# Reading a nanobody interface on an ABM domain, side chain by side chain

The only tryptophan in this bacterial ABM domain-containing protein sits on a helix, directly after a lysine. That pair marked one part of a site spanning helices, loops and strands, where a 126-residue nanobody was placed and then altered.

Target sequence: MFARFYKFYITSEYFDDLLKFFDEKAKPLIESVDGHLGIHSVRTSETECIMVSFYTNKDAAEAASEKAAVIFVEMGKWMSAPPEVMGEGEVLRSLNLGH

Starting nanobody: QVQLVESGGGLVQPGGSLRLSCAASGSISRLSVLGWYRQAPGKQRELVAHIGIFGIANYADSVKGRFTISRDNAKNTVYLQMNSLKPEDTAVYYCNERVITLITSSGISYEMYDSWGQGTQVTVSS

Every structure and binding effect described here was predicted by computer, not measured. Numbering runs sequentially along each chain rather than following an antibody scheme.

At the start, the binder's CDR2 loop lay against the target's K77, W78 and E74 and a patch around F21, while CDR3 reached across F72 toward R4. All substitutions were in the binder, and each mutant was built on the current lead, the best design up to that point.

## Mutant 1

The first mutant changed N to D at position 58, I to T at position 103 and Y to W at position 110. It came out ahead in the prediction and became the current lead.

In CDR2, N58 had hydrogen-bonded to the target's K77 and W78. Aspartate kept the W78 bond, formed a salt bridge with K77 and touched Y14, though it sat near the like-charged D17. In CDR3, W110 stayed on the target's A69 and F72, trading V85 and a backbone hydrogen bond to S65 for A68 and P83. Position 103 made no steady contact either way. The charge pair and the broader ring are both plausible contributors.

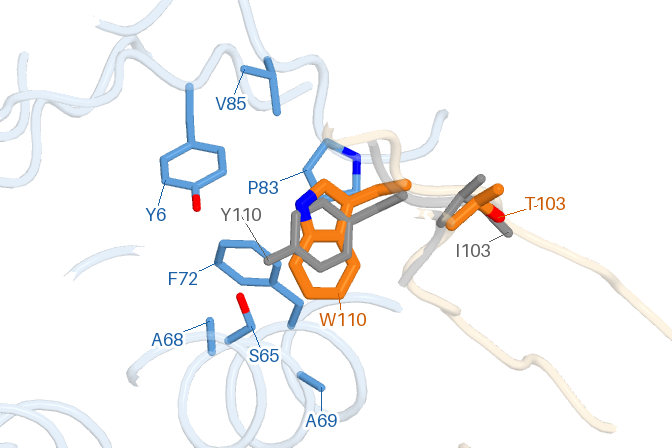
Y to W at position 110 and I to T at position 103, near target A69, F72 and P83, with old side chains gray, new ones orange and target residues blue. In every panel, a dashed line is a polar contact in that particular model; only those that persist from model to model count as bonds in the text.

## Mutant 2

Two CDR1 substitutions, L to H at position 31 and S to Q at position 32, came out behind in the prediction.

Both original residues had only grazed the target's V73. Glutamine did likewise, while histidine settled onto V70 and V73 and the binder's I53 lost both. A polar ring may have been a poor replacement for isoleucine on these valines.

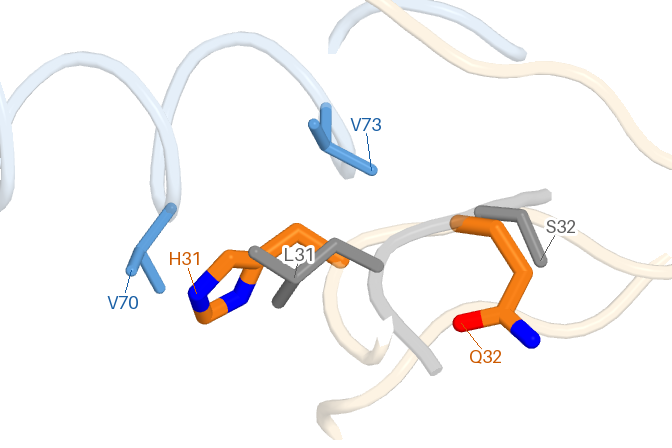
L to H at position 31 and S to Q at position 32, beside target V70 and V73.

## Mutant 3

With R to P at position 98 and I to Y at position 108, both in CDR3, the design fell far behind in the prediction.

No reliable complex emerged. R98 had hydrogen-bonded to the target backbone at G76 and M79, which proline cannot do, whereas I108 had merely brushed the region around R4. Losing the arginine is the likelier explanation, though it was not isolated.

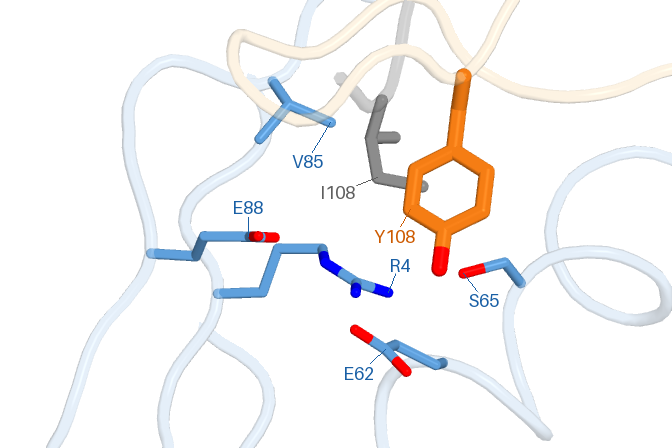
I to Y at position 108, with target R4, E62, V85 and E88.

## Mutant 4

Next came L to N at position 31, F to Y at position 54 and R to K at position 98. The prediction put them far behind.

The binder's F54 had rested on the target's F21, K25, L29, V70 and E74. Tyrosine lost the first two, perhaps because its hydroxyl suited this greasy patch poorly. Lysine at 98 touched target G76 but made neither of arginine's hydrogen bonds. Asparagine at 31 leaned on target V73.

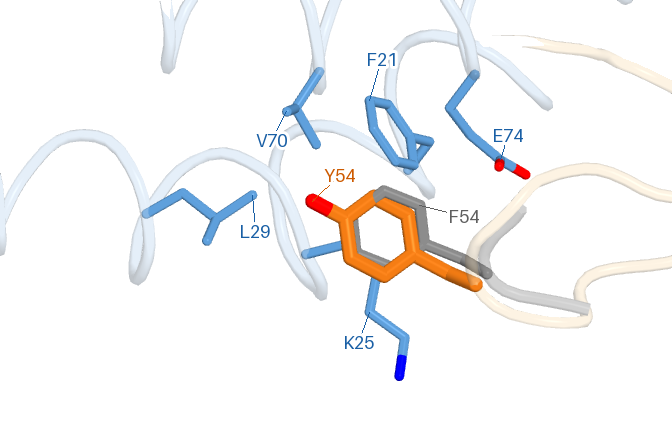
F to Y at position 54, among target F21, K25, L29, V70 and E74.

## Mutant 5

H to Y at position 50, F to I at position 54 and W to M at position 110 also came out far behind in the prediction.

The binder could not be placed with confidence. H50 had lain against the target's K77, F54 against the F21 patch and W110 against A69 and F72. Removing two large rings at once may have cost too much nonpolar surface.

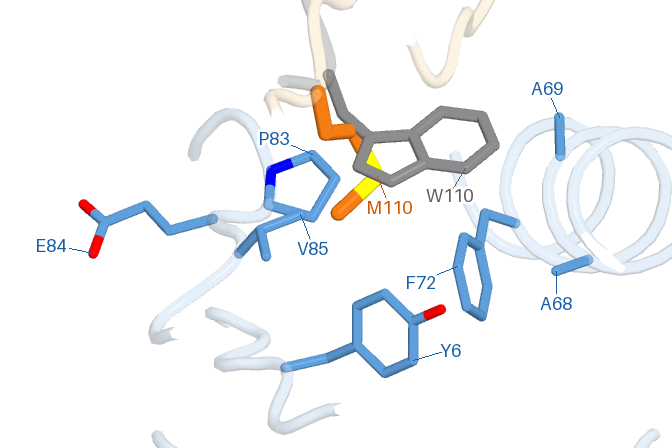
W to M at position 110, near target A68, A69, F72 and P83.

## Mutant 6

Changing D to R at position 58 and W to F at position 110 left the design far behind in the prediction.

There was no trustworthy pose to inspect. Arginine put a positive charge where aspartate had paired with the target's K77, so repulsion is a reasonable guess. The smaller ring at 110 may also have covered less of the target.

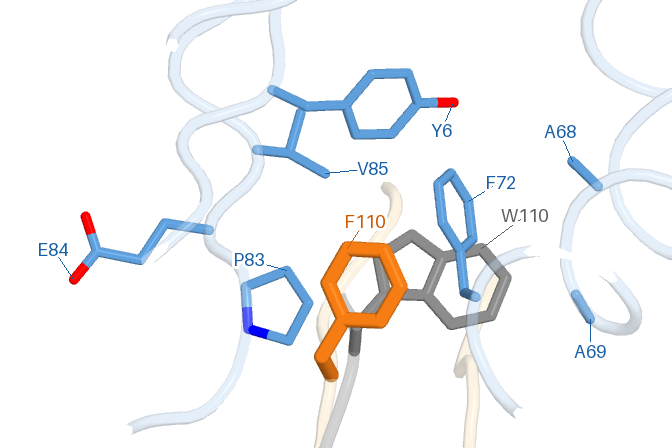
W to F at position 110, with target A68, A69, F72 and P83.

## Mutant 7

This mutant carried I to Y at position 53 and A to E at position 57, both in CDR2. It finished far behind in the prediction.

Its placement was uncertain too. I53 had fitted against the target's V70 and V73 while its backbone bonded to E74, and tyrosine may have been too bulky there. A57 had hardly reached target K77, and a glutamate nearby did not rescue the design.

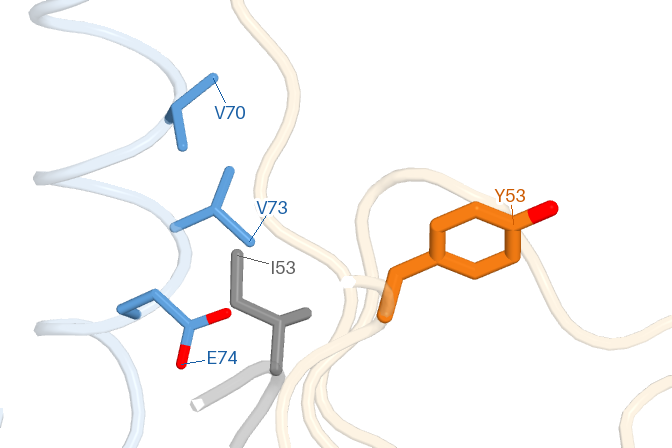
I to Y at position 53, beside target V70, V73 and E74.

## Mutant 8

In CDR3, L to N at position 102 and E to K at position 111 came out ahead in the prediction, and both passed into the current lead.

Before and after, these positions only skimmed the target's S65 and P82, respectively. The differences lay between them: the binder's S106 and G107 gained backbone hydrogen bonds to target R4, and S106 met E62, although W110 let go of P83. The substitutions may have worked indirectly, by reshaping the loop.

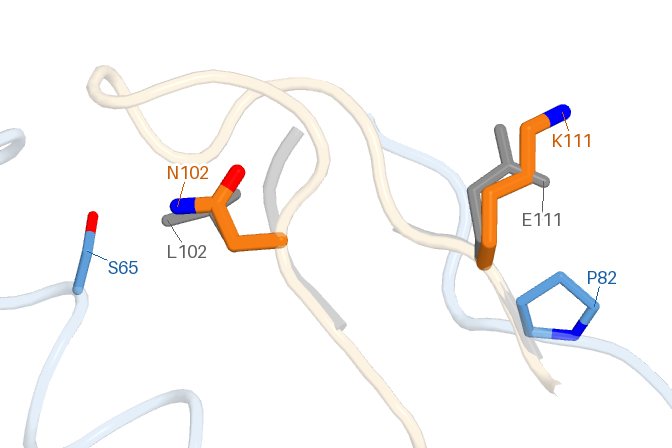
L to N at position 102 and E to K at position 111, with target S65 and P82.

## Mutant 9

The prediction placed F to L at position 54, A to S at position 57 and I to F at position 108 far behind.

Leucine held the target's V70 and E74 but no longer reached F21, K25 or L29. Serine made no steady contact, and the binder's D58 lost target Y14 and W78, suggesting that CDR2 had shifted. The new ring at 108 did pack on target V85.

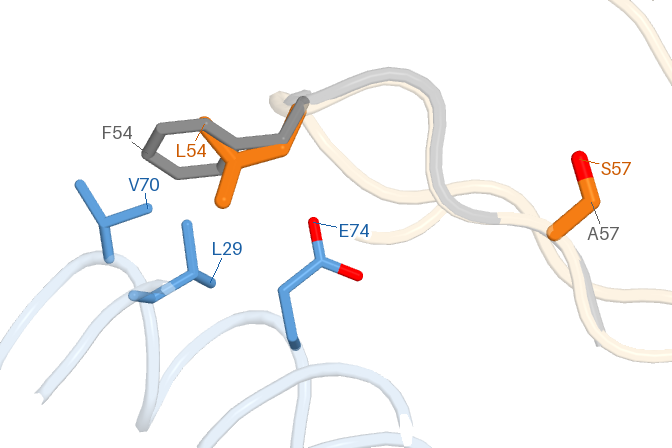
F to L at position 54 and A to S at position 57, near target L29, V70 and E74, with the old binder laid onto the new pose.

## Mutant 10

S to M at position 105, G to D at position 107 and M to F at position 112 together landed far behind in the prediction.

Methionine lost serine's faint contact with target E62. The backbone bonds from 106 and 107 to target R4 both vanished, possibly because the loop needed glycine's flexibility. F112 added the target's M79 to A81 and P82, but the binder's R98 lost its bond to G76 and I100 left F72.

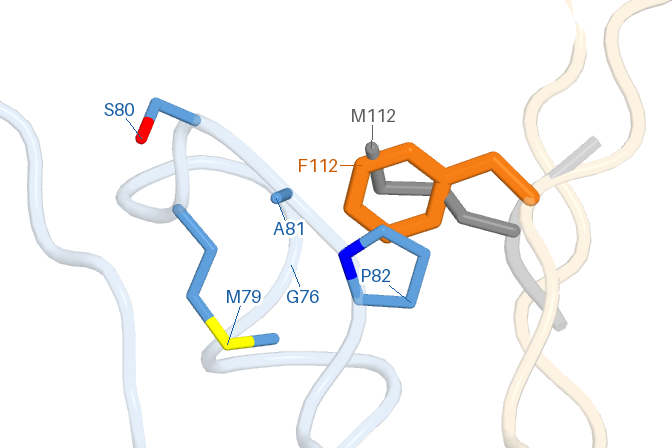
M to F at position 112, against target M79, A81 and P82.

## Mutant 11

Pairing F to M at position 54 with S to A at position 105 came out behind in the prediction.

Methionine retained the target's F21, V70 and E74 but gave up K25 and L29. A flexible chain apparently could not cover everything the flat ring had. Position 105 remained marginal, brushing target S65 instead of E62.

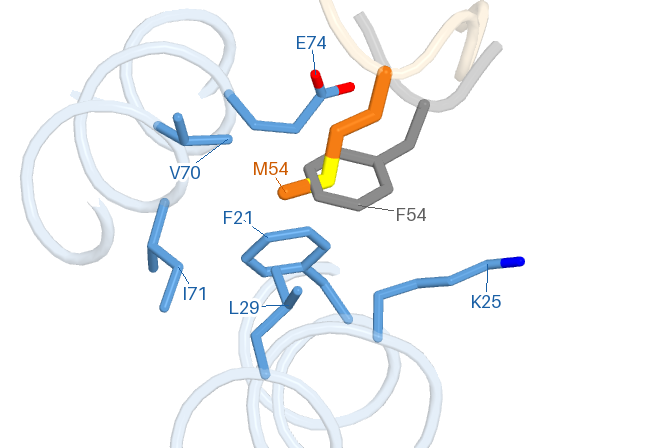
F to M at position 54, with target F21, K25, L29, V70 and E74.

## Mutant 12

Here the substitutions were D to L at position 58, R to S at position 98 and W to F at position 110. In the prediction they trailed far behind.

No dependable pose was found. Leucine cannot form a salt bridge with the target's K77, serine is probably too short to reach the G76 and M79 backbone, and phenylalanine offers F72 less surface. Any of these could have mattered.

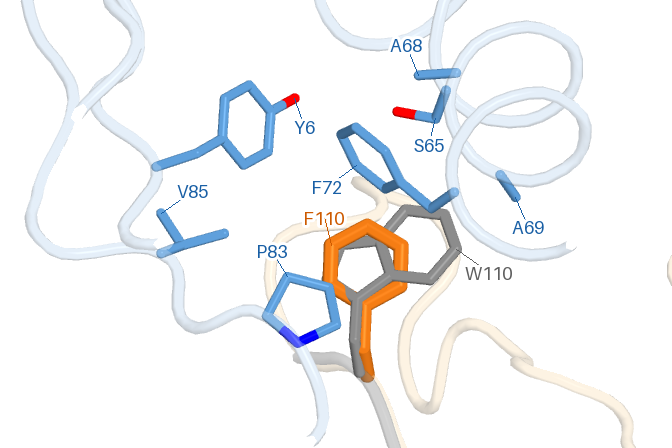
W to F at position 110, beside target A68, A69 and F72.

## Mutant 13

L to S at position 31, I to L at position 53 and R to K at position 98 came out behind in the prediction.

Serine only grazed the target's V73, and leucine at 53 kept V73 and the E74 bond but lost V70. Lysine at 98 again missed the hydrogen bonds to target G76 and M79, suggesting that arginine's forked, multi-donor tip mattered beyond its charge.

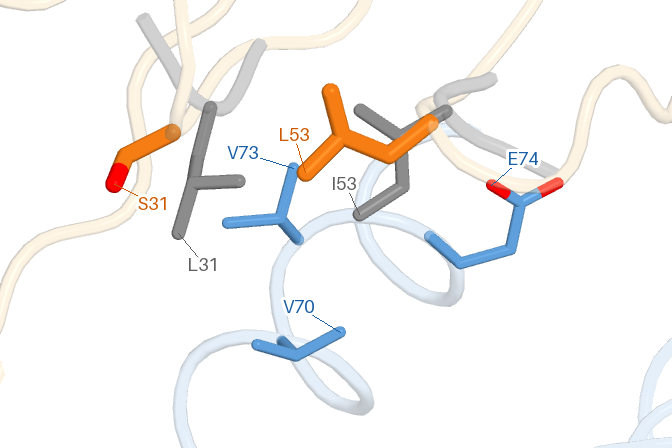
I to L at position 53 and L to S at position 31, near target V70, V73 and E74.

## Mutant 14

With S to R at position 32 and I to V at position 56, the design came out about level in the prediction, so the current lead stood.

Position 32 still made little contact with the target's V73. In CDR2, valine preserved the backbone hydrogen bond to target K77 but lost isoleucine's packing on F21 and K77. That packing seems to have been dispensable, or offset by new contacts elsewhere.

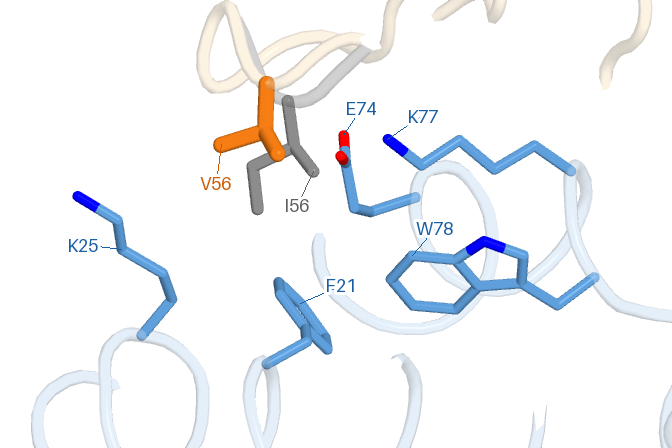
I to V at position 56, with target F21, K77 and W78.

## Mutant 15

Three CDR2 substitutions, H to Q at position 50, F to Y at position 54 and D to F at position 58, fell far behind in the prediction.

Glutamine still rested on the target's K77, but tyrosine once more lost F21 and K25. F58 lay against the target's Y14, D17 and W78, without the K77 salt bridge or the W78 hydrogen bond. Bulk looked like a poor exchange for those polar links.

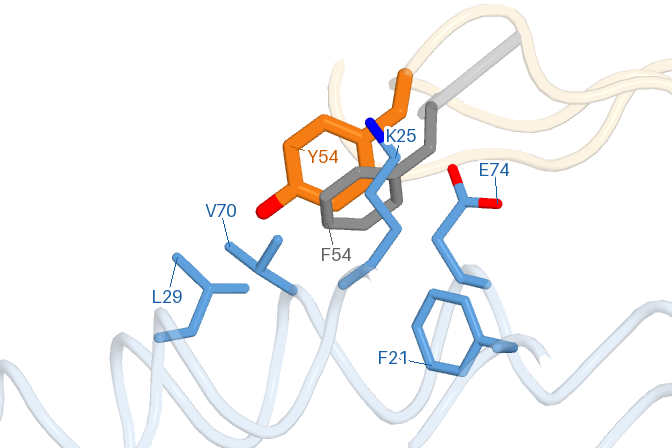
F to Y at position 54, shown with target F21, K25, L29, V70 and E74.

## Mutant 16

L to M at position 34, V to T at position 99 and S to G at position 106 came out ahead in the prediction, making this the current lead.

Position 34 in CDR1 stayed off the target, and T99 in CDR3 just grazed target V73. Glycine at 106 gave up the target's E62, kept the R4 backbone bond and added one to S65. Extra flexibility may have let the loop settle closer, though the three effects cannot be separated.

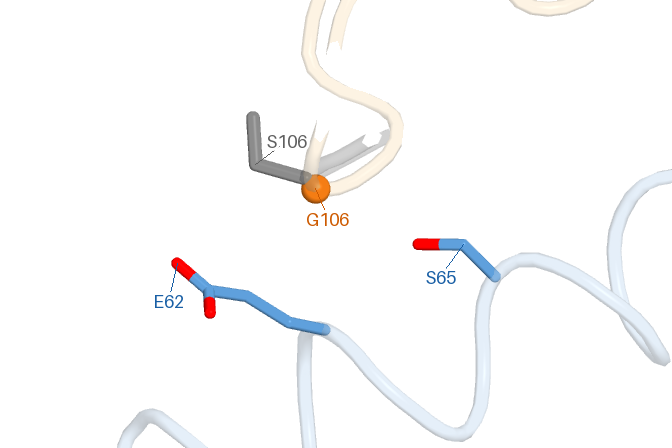
S to G at position 106, beside target E62 and S65.

## Mutant 17

The combination of I to E at position 56, I to F at position 100 and M to L at position 112 came out far behind in the prediction.

Glutamate formed a salt bridge with the target's K25, but approached the like-charged E24 and stopped packing on F21, K77 and W78. The binder's F54 also lost target K25 and its bond to E74. F100 spread beyond the target's F72 and P83 onto G76, M79, A81 and P82, while L112 kept only P82. The larger ring may have crowded its neighbor.

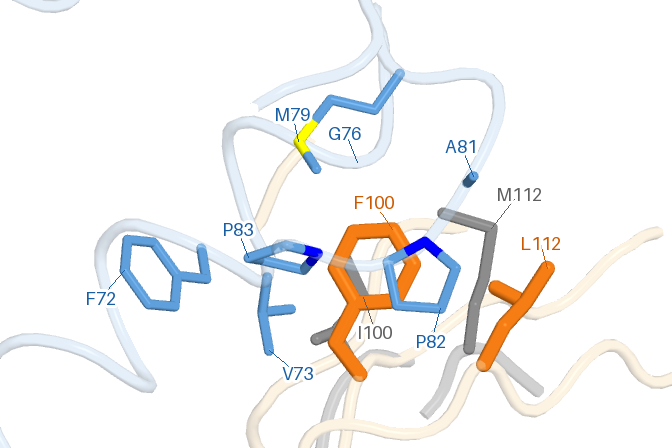
I to F at position 100 and M to L at position 112, with target F72, M79, A81 and P82.

## What the target wants

The best design was mutant 16, which also carried the substitutions of mutants 1 and 8. It came out far ahead of the start in the prediction, with a confidently modelled interface.

Final nanobody: QVQLVESGGGLVQPGGSLRLSCAASGSISRLSVMGWYRQAPGKQRELVAHIGIFGIADYADSVKGRFTISRDNAKNTVYLQMNSLKPEDTAVYYCNERTITNTTSGGISWKMYDSWGQGTQVTVSS

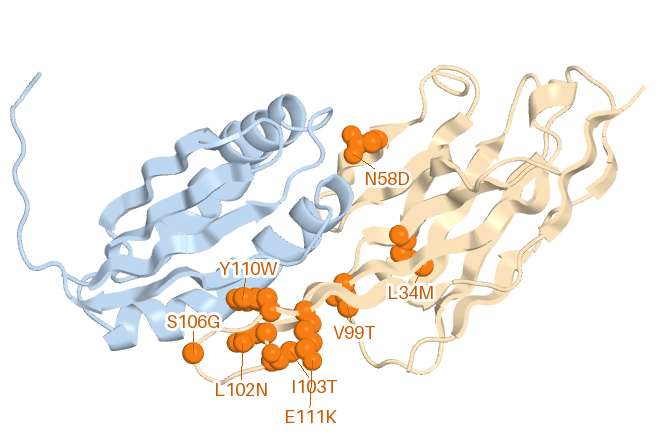
The whole final complex, with the target pale blue, the binder pale orange and side chains that differ from the start as orange spheres.

In CDR2, the predictions favor phenylalanine at 54 for the target's F21 and L29 patch, and aspartate at 58 for K77 and W78. They also favor isoleucine at 53 against target V70, and a branched nonpolar residue at 56.

In CDR3, they favor arginine at 98 for the target's G76 and M79 backbone, isoleucine at 100 and tryptophan at 110 against F72, and methionine at 112 along M79 to P82. Glycines at 106 and 107 appear to suit backbone bonding to target R4.

The predictions argue against replacing F54 or R98, even with close relatives, removing the acid at 58, or adding charge at 56 or 107. Since substitutions always came in groups, these preferences remain inferences. Extra contacts repeatedly failed to improve predicted binding when established ones were lost along the way.